User: The target is an XRE-family helix-turn-helix domain from a DNA-binding transcriptional regulator of Coprobacillaceae: MYNNFNLRIGQYLKNARKKNGLTQEELGKMIGKSKAWYVDIERGKNNLYFSDAKSLCEALNIDINELAKYAGGNDFHPKK

The starting binder is a nanobody, numbered sequentially along its chain: QVQLQESGGGLVQAGGSLRLSCAASGRTDSRIRNGWFRQAPGKEREFVAAVTVDTGKTYNADSVKGRFTISRDNAKNTVSLQMNSLKPEDTAVYYCAAIVRPRGSSSHIRYWGQGTQVTVSS

Predicted structure:
């Protein structure tokens, strides 16, 4: 749960950040966080609070529902 | 190619105000965001404020929130930073930035001005 979900969040955010032409420092600071905090989110090291996810999606102009769907895995399938 | 020129820097007493301007010239189509950054002696350049071109939405670093206001004049192709309630900690060289996605490119280019000195005396 914890590591794979957080890693997928980080991947999604990294791609969106690059498409927006933002550095990790800029994006972190834009939502009131440090560069280091944001780096850890992209690396999947820390859980992302919903309020921070909302702020990031607004800053990146992406849909929080699509982030959640990706993080939960489009490739998710029940154990056989 | 985008060229950026800052103006409005100088010496000001703590608690005072300054207004920085950034004039852009050259090819300015495909610009997506303008920003202000600053670099104090012995420190890395840090984010101060940004404005998105298409929505006009602004962002401020926490250290300047409520004191600095970024604005953009589309007709004059200028970006400004109103700096109120200045503190000695705001002393730095301030840089204007423009982020551009050239036509037909998936990449972004970041252009920088030459910087303008702001000195806040106590």
């Amino acid at each position: 749960m914890y590591n794979n979900f957080n890693l997928r969040i980080g991947q999604y955010l990294k791609n969106a950040r690059k498409k927006n032409g933002l550095t990790q420092e800029e994006l972190g600071k834009m939502i009131g966080k440090s560069k280091a905090w944001y780096v850890d989110i992209e690396r999947g090291k820390n859980n992302l609070y919903f309020s921070d996810a909302k702020s990031l999606c607004e800053a990146l102009n992406i849909d929080i529902n699509e982030l959640a769907k990706y993080a939960g895995g489009n490739d998710f399938h029940p154990k056989k | 190619q985008v060229q950026l020129q800052e103006s409005g820097g100088g010496l000001v007493q703590a608690g005072g105000s300054l207004r920085l301007s950034c004039a852009a010239s050259g090819r300015t189509d495909s610009r997506i965001r303008n920003g202000w950054f600053r670099q104090a002696p012995g420190k890395e350049r840090e984010f101060v404020a940004a404005v998105t071109v298409d929505t006009g939405k602004t962002y401020n670093a926490d250290s300047v929130k409520g004191r600095f206001t970024i604005s953009r004049d589309n007709a004059k192709n200028t970006v400004s930073l109103q700096m109120n309630s200045l503190k000695p900690e705001d002393t730095a060289v301030y840089y204007c930035a423009a982020i551009v996605r050239p036509r037909g490119s998936s990449s972004h280019i970041r252009y920088w001005g030459q910087g303008t000195q702001v000195t806040v005396s106590s």

Where do they meet?

Model: Around the target's Lys19 to Thr23 turn, helical Glu26, Lys29 and Met30, and a patch near Ala59. The nanobody uses all its CDR loops, plus framework Phe37 and Phe47. Structures and outcomes here are computed, not measured, with each swap's effect inferred from the predicted interface. Every round modifies the template, the best design so far.

User: Is the variant with arginine 110 to tyrosine, in CDR3, predicted to bind worse?

Model: Yes, worse. Arg110 forms a salt bridge with the target's Glu26 and hydrogen-bonds to its Gly21 backbone. Tyrosine lacks the positive charge, which may explain why the variant finds no reliable placement.

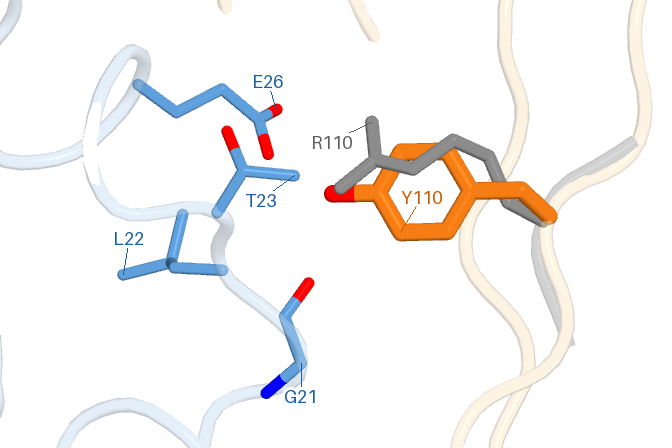
Arginine 110 to tyrosine, overlaid on the template's pose near target Gly21 and Glu26, with the old side chain gray, the new orange and target residues blue. Dashes in these pictures mark polar contacts in a single prediction; some don't hold up in repeat predictions, and the text doesn't count them.

User: With tyrosine 59 to alanine in CDR2 and arginine 110 to serine, would predicted binding suffer?

Model: Yes, it would. Tyr59 rests against the target's Met30 and Ala59. Alanine offers less surface, and serine cannot replace the salt bridge. The pose becomes uncertain, and either swap could be responsible.

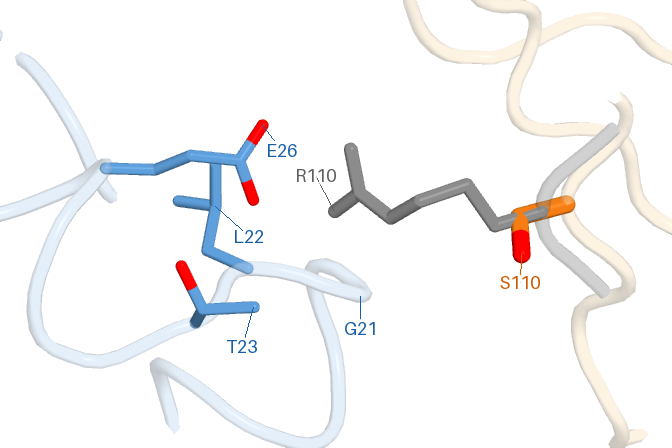
Arginine 110 to serine, overlaid on the template's pose near target Gly21 and Glu26.

User: Classify arginine 33 to phenylalanine, in CDR1, by predicted effect on affinity.

Model: Affinity-reducing, as modelled. Arg33 hydrogen-bonds to the target's backbone at Asn20 and Gly21 and leans on its Leu22. Phenylalanine's ring cannot make those bonds, a plausible reason no clear pose emerges.

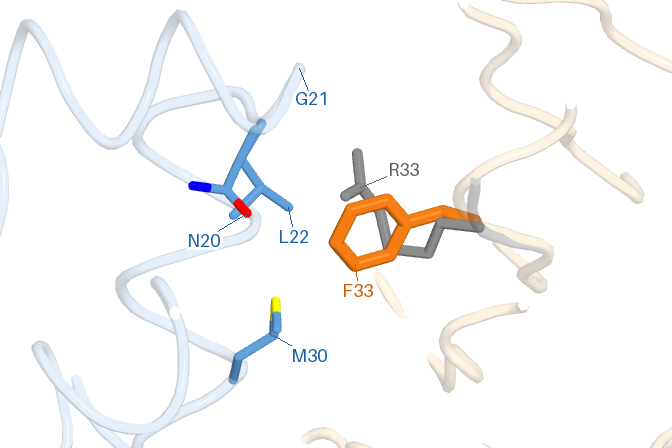
Arginine 33 to phenylalanine, overlaid on the template's pose near target Asn20, Gly21 and Leu22.

User: Tell me plainly whether tyrosine 59 to aspartate with arginine 110 to tyrosine helps or harms predicted binding.

Model: It harms, leaving the placement unsettled. Aspartate would put a charge beside the target's nonpolar Met30, but Tyr110 already loses alone, so aspartate's share is unknown.

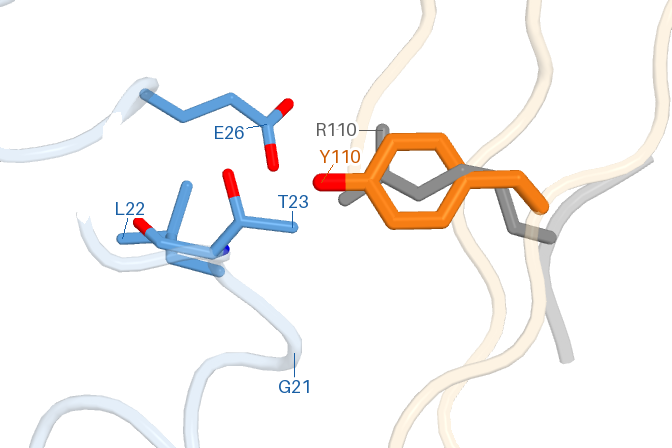
Arginine 110 to tyrosine, overlaid on the template's pose near target Gly21 and Glu26.

User: Is lysine 57 to arginine, in CDR2, expected to bind worse?

Model: No, about equally. Lys57 only grazes the target's Glu58, while arginine lies against it and forms a salt bridge. Binder Tyr59 also gains a hydrogen bond to the target's Ala59 backbone. These additions bring no clear benefit, and the template keeps lysine.

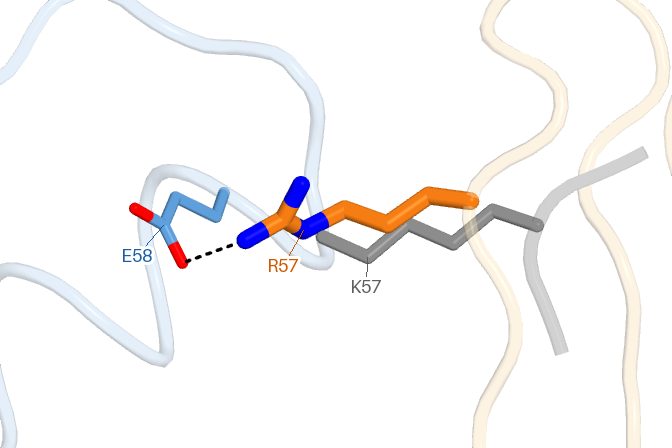
Lysine 57 to arginine beside target Glu58.

User: With isoleucine 99 to valine, in CDR3, would modelled binding suffer?

Model: No, it would hold steady. Both nonpolar side chains just brush the target's Gly21, so losing a carbon seems to matter little. Isoleucine stays.

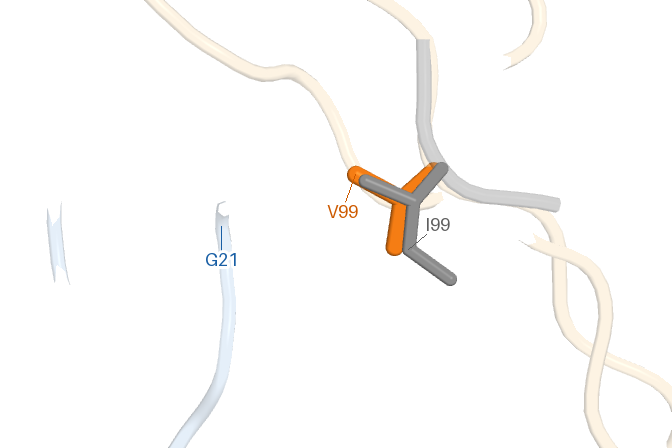
Isoleucine 99 to valine beside target Gly21.

User: How would you classify tyrosine 59 to phenylalanine?

Model: Affinity-enhancing, by prediction. The ring still meets the target's Met30 and Ala59, and shedding the hydroxyl may suit those nonpolar neighbours. Binder Lys57 now settles against target Glu58, and binder His108 hydrogen-bonds to the target's Lys18 backbone. This becomes the template.

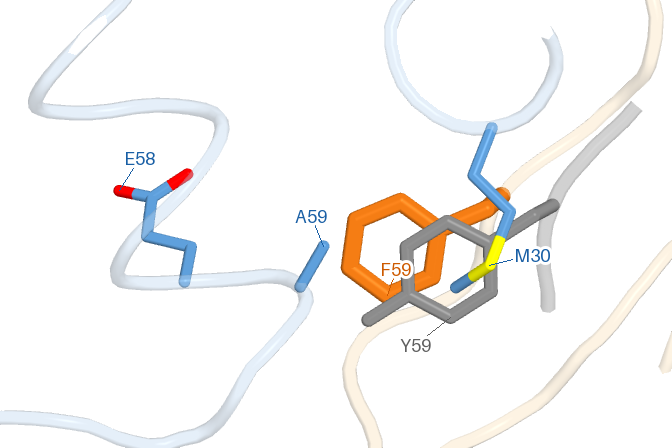
Tyrosine 59 to phenylalanine beside target Met30, Glu58 and Ala59.

User: Does serine 106 to tyrosine, in CDR3, help or harm?

Model: It harms predicted binding. Neither residue touches the target consistently, so the contacts don't explain the loss.

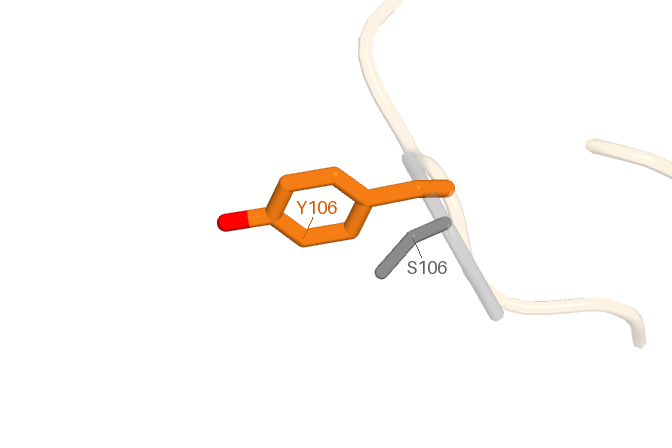
Serine 106 to tyrosine, with the old binder overlaid on the new pose and no target residue close enough to draw.

User: Is arginine 33 to proline predicted to bind worse?

Model: Yes, far worse. In this template Arg33 hydrogen-bonds to the target's Asn20, including its backbone, and touches its Leu22. Proline cannot donate hydrogen bonds and may distort CDR1. No dependable pose remains.

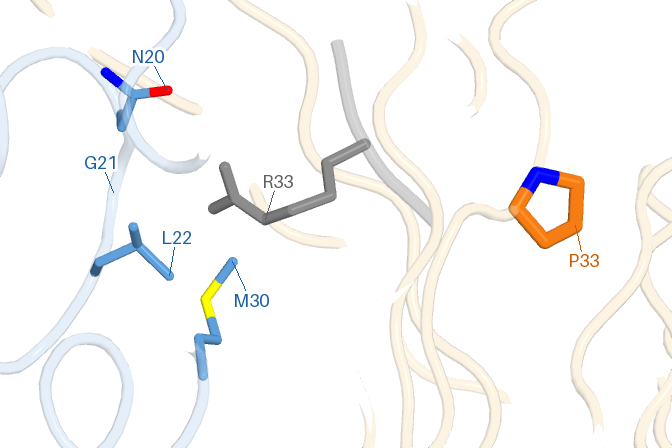
Arginine 33 to proline, overlaid on the template's pose near target Asn20 and Leu22.

User: With serine 106 to alanine and arginine 110 to isoleucine, would binding suffer?

Model: Yes, predicted binding would suffer badly, with the pose left unresolved. Ser106 has no lasting contact, whereas isoleucine forfeits Arg110's bonds to the target's Glu26 and Gly21. That is the likelier cause, though the pair doesn't isolate it.

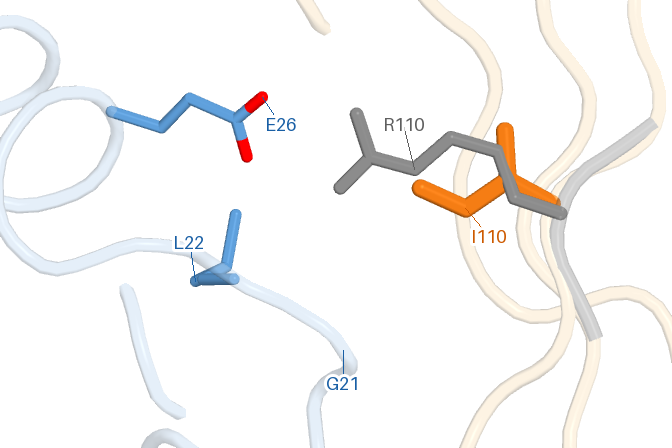
Arginine 110 to isoleucine, overlaid on the template's pose near target Gly21 and Glu26.

User: Classify threonine 55 to asparagine, in CDR2, together with serine 106 to tryptophan.

Model: Affinity-reducing, in the prediction. Thr55 only skims the target's Asn61 and Ser106 has no regular partner, so the old contacts say little about why the placement turns doubtful. Bulk at 106 is a suspect, given the tyrosine result.

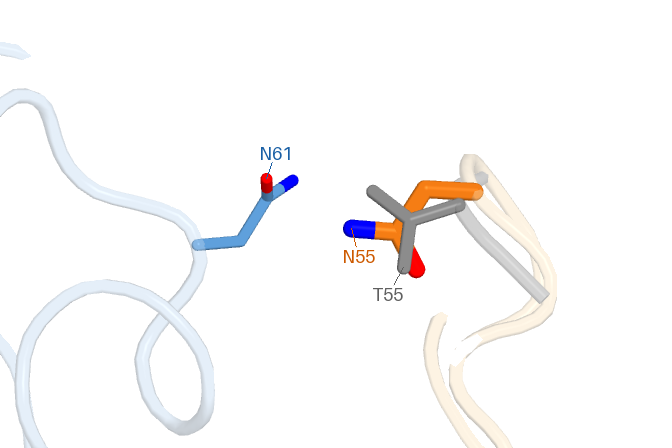
Threonine 55 to asparagine beside target Asn61.

User: Plainly, does histidine 108 to threonine, in CDR3, help or harm?

Model: It helps predicted binding greatly. Threonine gives up the hydrogen bond to the target's Lys18 backbone but stays against its Gly21. Binder Ile99 closes onto that glycine, Thr52 meets target Asn61, and Arg33 trades its backbone bond at target Asn20 for one at target Ala59. The smaller side chain may let the nanobody seat better. This is the new template.

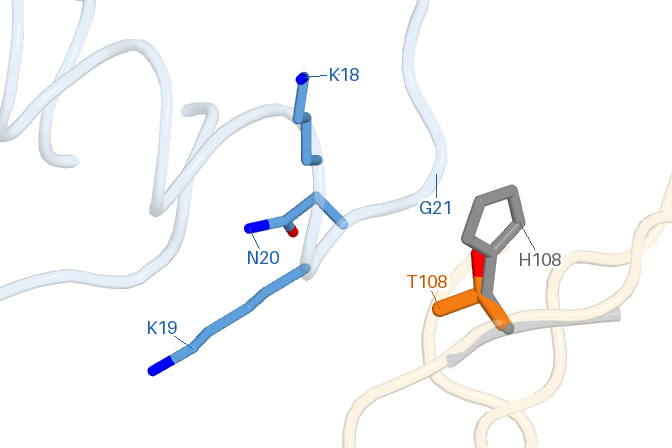
Histidine 108 to threonine beside target Lys18, Lys19, Asn20 and Gly21.

User: Are arginine 31 to isoleucine and arginine 33 to histidine, both in CDR1, expected to weaken binding?

Model: No, to improve it. Position 31 has no persistent contact either way. His33 keeps a hydrogen bond to the target's Asn20 and lies against it, giving up arginine's reach to Leu22, Met30 and Ala59. In CDR2, Thr52 leaves target Asn61 to hydrogen-bond to the target's Ala59 backbone, while Asp54 bonds to Asn61 and Thr55 rests on it. The credit can't be divided, and both swaps enter the template.

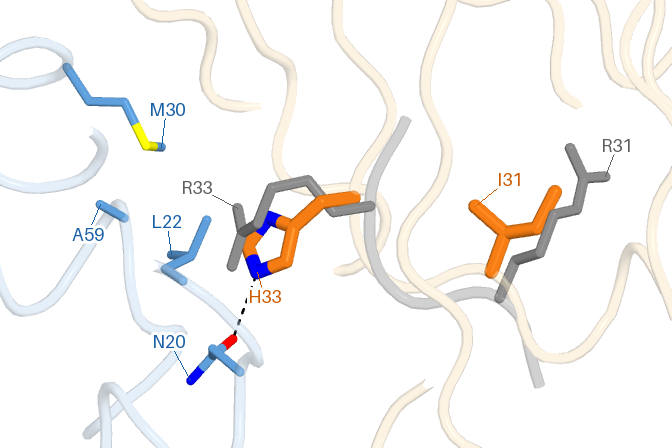
Arginine 33 to histidine and arginine 31 to isoleucine, with target Asn20, Leu22, Met30 and Ala59.

User: With isoleucine 99 to serine, would predicted binding suffer?

Model: Yes, severely. Ile99 now covers the target's Gly21 and Leu22, while small, polar serine only brushes its Asn20 and Gly21. The binder also loses the Thr52 bond and Thr55 contact, and its Glu44 comes near the target's like-charged Glu25. Since valine is tolerated earlier, nonpolar bulk seems to be what matters.

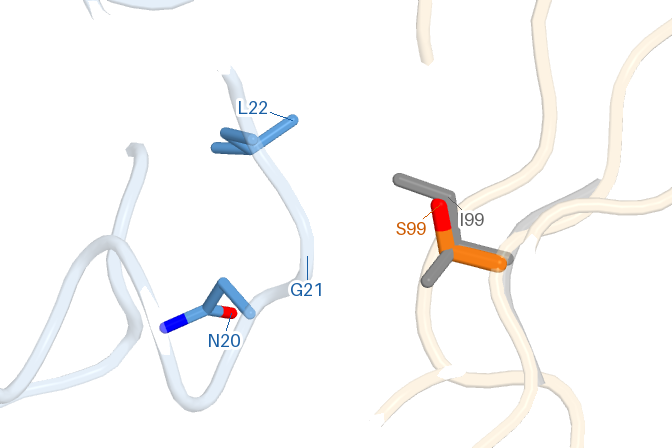
Isoleucine 99 to serine beside target Asn20, Gly21 and Leu22.

User: Classify histidine 33 to glutamate.

Model: Strongly affinity-reducing, as computed. His33 bonds to and rests on the target's Asn20, whereas the variant has no trustworthy pose. Glutamate is negative and normally only accepts hydrogen bonds, probably a poor match for the backbone carbonyls nearby.

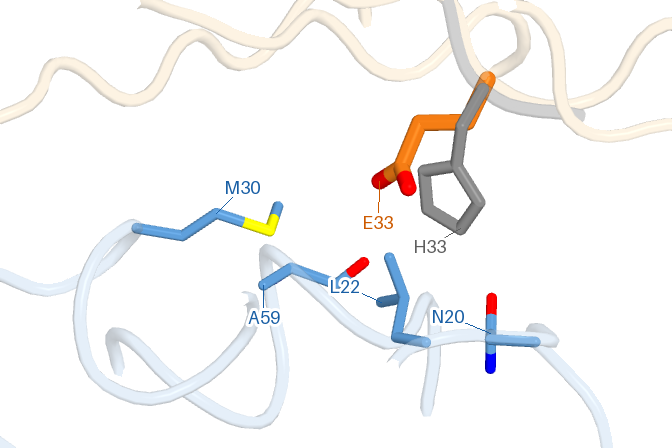
Histidine 33 to glutamate, overlaid on the template's pose near target Asn20 and Leu22.

User: Does histidine 33 to asparagine with threonine 108 to leucine help or harm?

Model: It harms predicted binding greatly, and the placement becomes unclear. His33 and Thr108 both touch the target's Asn20, and Thr108 its Gly21 too. Asparagine can hydrogen-bond but lacks the ring, and leucine may crowd the turn. Either could be at fault.

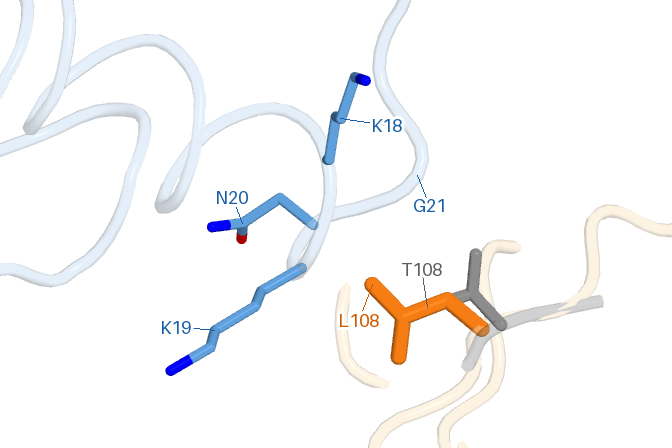
Threonine 108 to leucine, overlaid on the template's pose near target Asn20 and Gly21.

User: Is the variant with isoleucine 32 to leucine, in CDR1, and phenylalanine 59 to glycine predicted to bind worse?

Model: No, better. Ile32 presses on the target's Asn20, while leucine lightly touches its Lys19 and Asn20. Phe59 covers the target's Met30, Glu58 and Ala59, while glycine hardly reaches Met30. Yet binder Ala50, Thr52 and Thr55 now rest on Met30, Ala59 and Glu58 respectively. Removing the ring may let CDR2 move closer, though neither swap is tested alone. Both are kept.

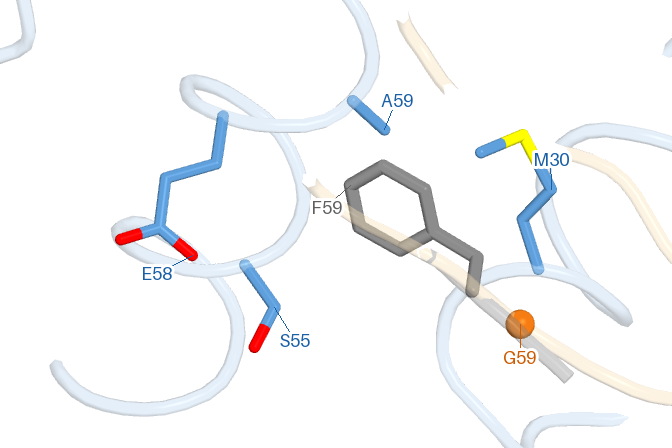
Phenylalanine 59 to glycine beside target Met30, Glu58 and Ala59.

User: Which design is best overall?

Model: That last one, with a confidently modelled interface and far better predicted binding than the start. It carries Ile31, Leu32, His33, Gly59 and Thr108: QVQLQESGGGLVQAGGSLRLSCAASGRTDSILHNGWFRQAPGKEREFVAAVTVDTGKTGNADSVKGRFTISRDNAKNTVSLQMNSLKPEDTAVYYCAAIVRPRGSSSTIRYWGQGTQVTVSS

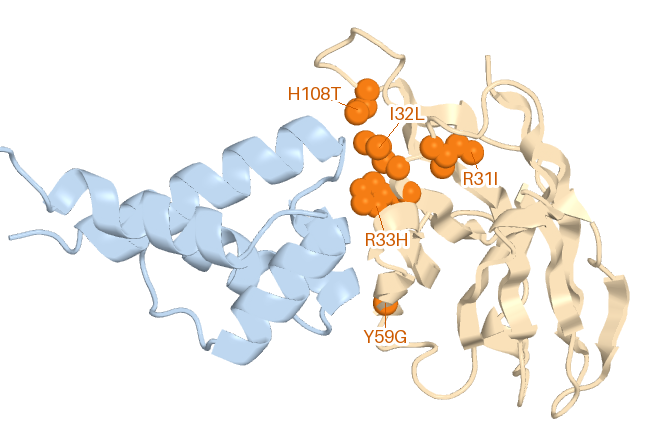
The final complex, with the target pale blue, the binder pale orange and side chains that differ from the start as orange spheres.

User: What does this target want from a binder?

Model: Around the target's Asn20 to Leu22 turn, the predictions favor a hydrogen-bond donor at binder position 33, histidine or arginine, with nonpolar bulk at 99 and compact threonine at 108. They favor Arg110 bridging to the target's Glu26 and bonding to its Gly21 backbone.

Binder Phe37, Phe47 and Ala50 cover the target's Glu26, Lys29 and Met30, while Thr52, Asp54, Thr55 and Lys57 supply hydrogen bonds and close contact around its Glu58, Ala59 and Asn61. Binder position 59 needs no ring, at least alongside Leu32.

The predictions argue against replacing Arg110 with an uncharged residue, and against phenylalanine, proline or glutamate at 33, serine at 99 and a bulky aromatic at 106.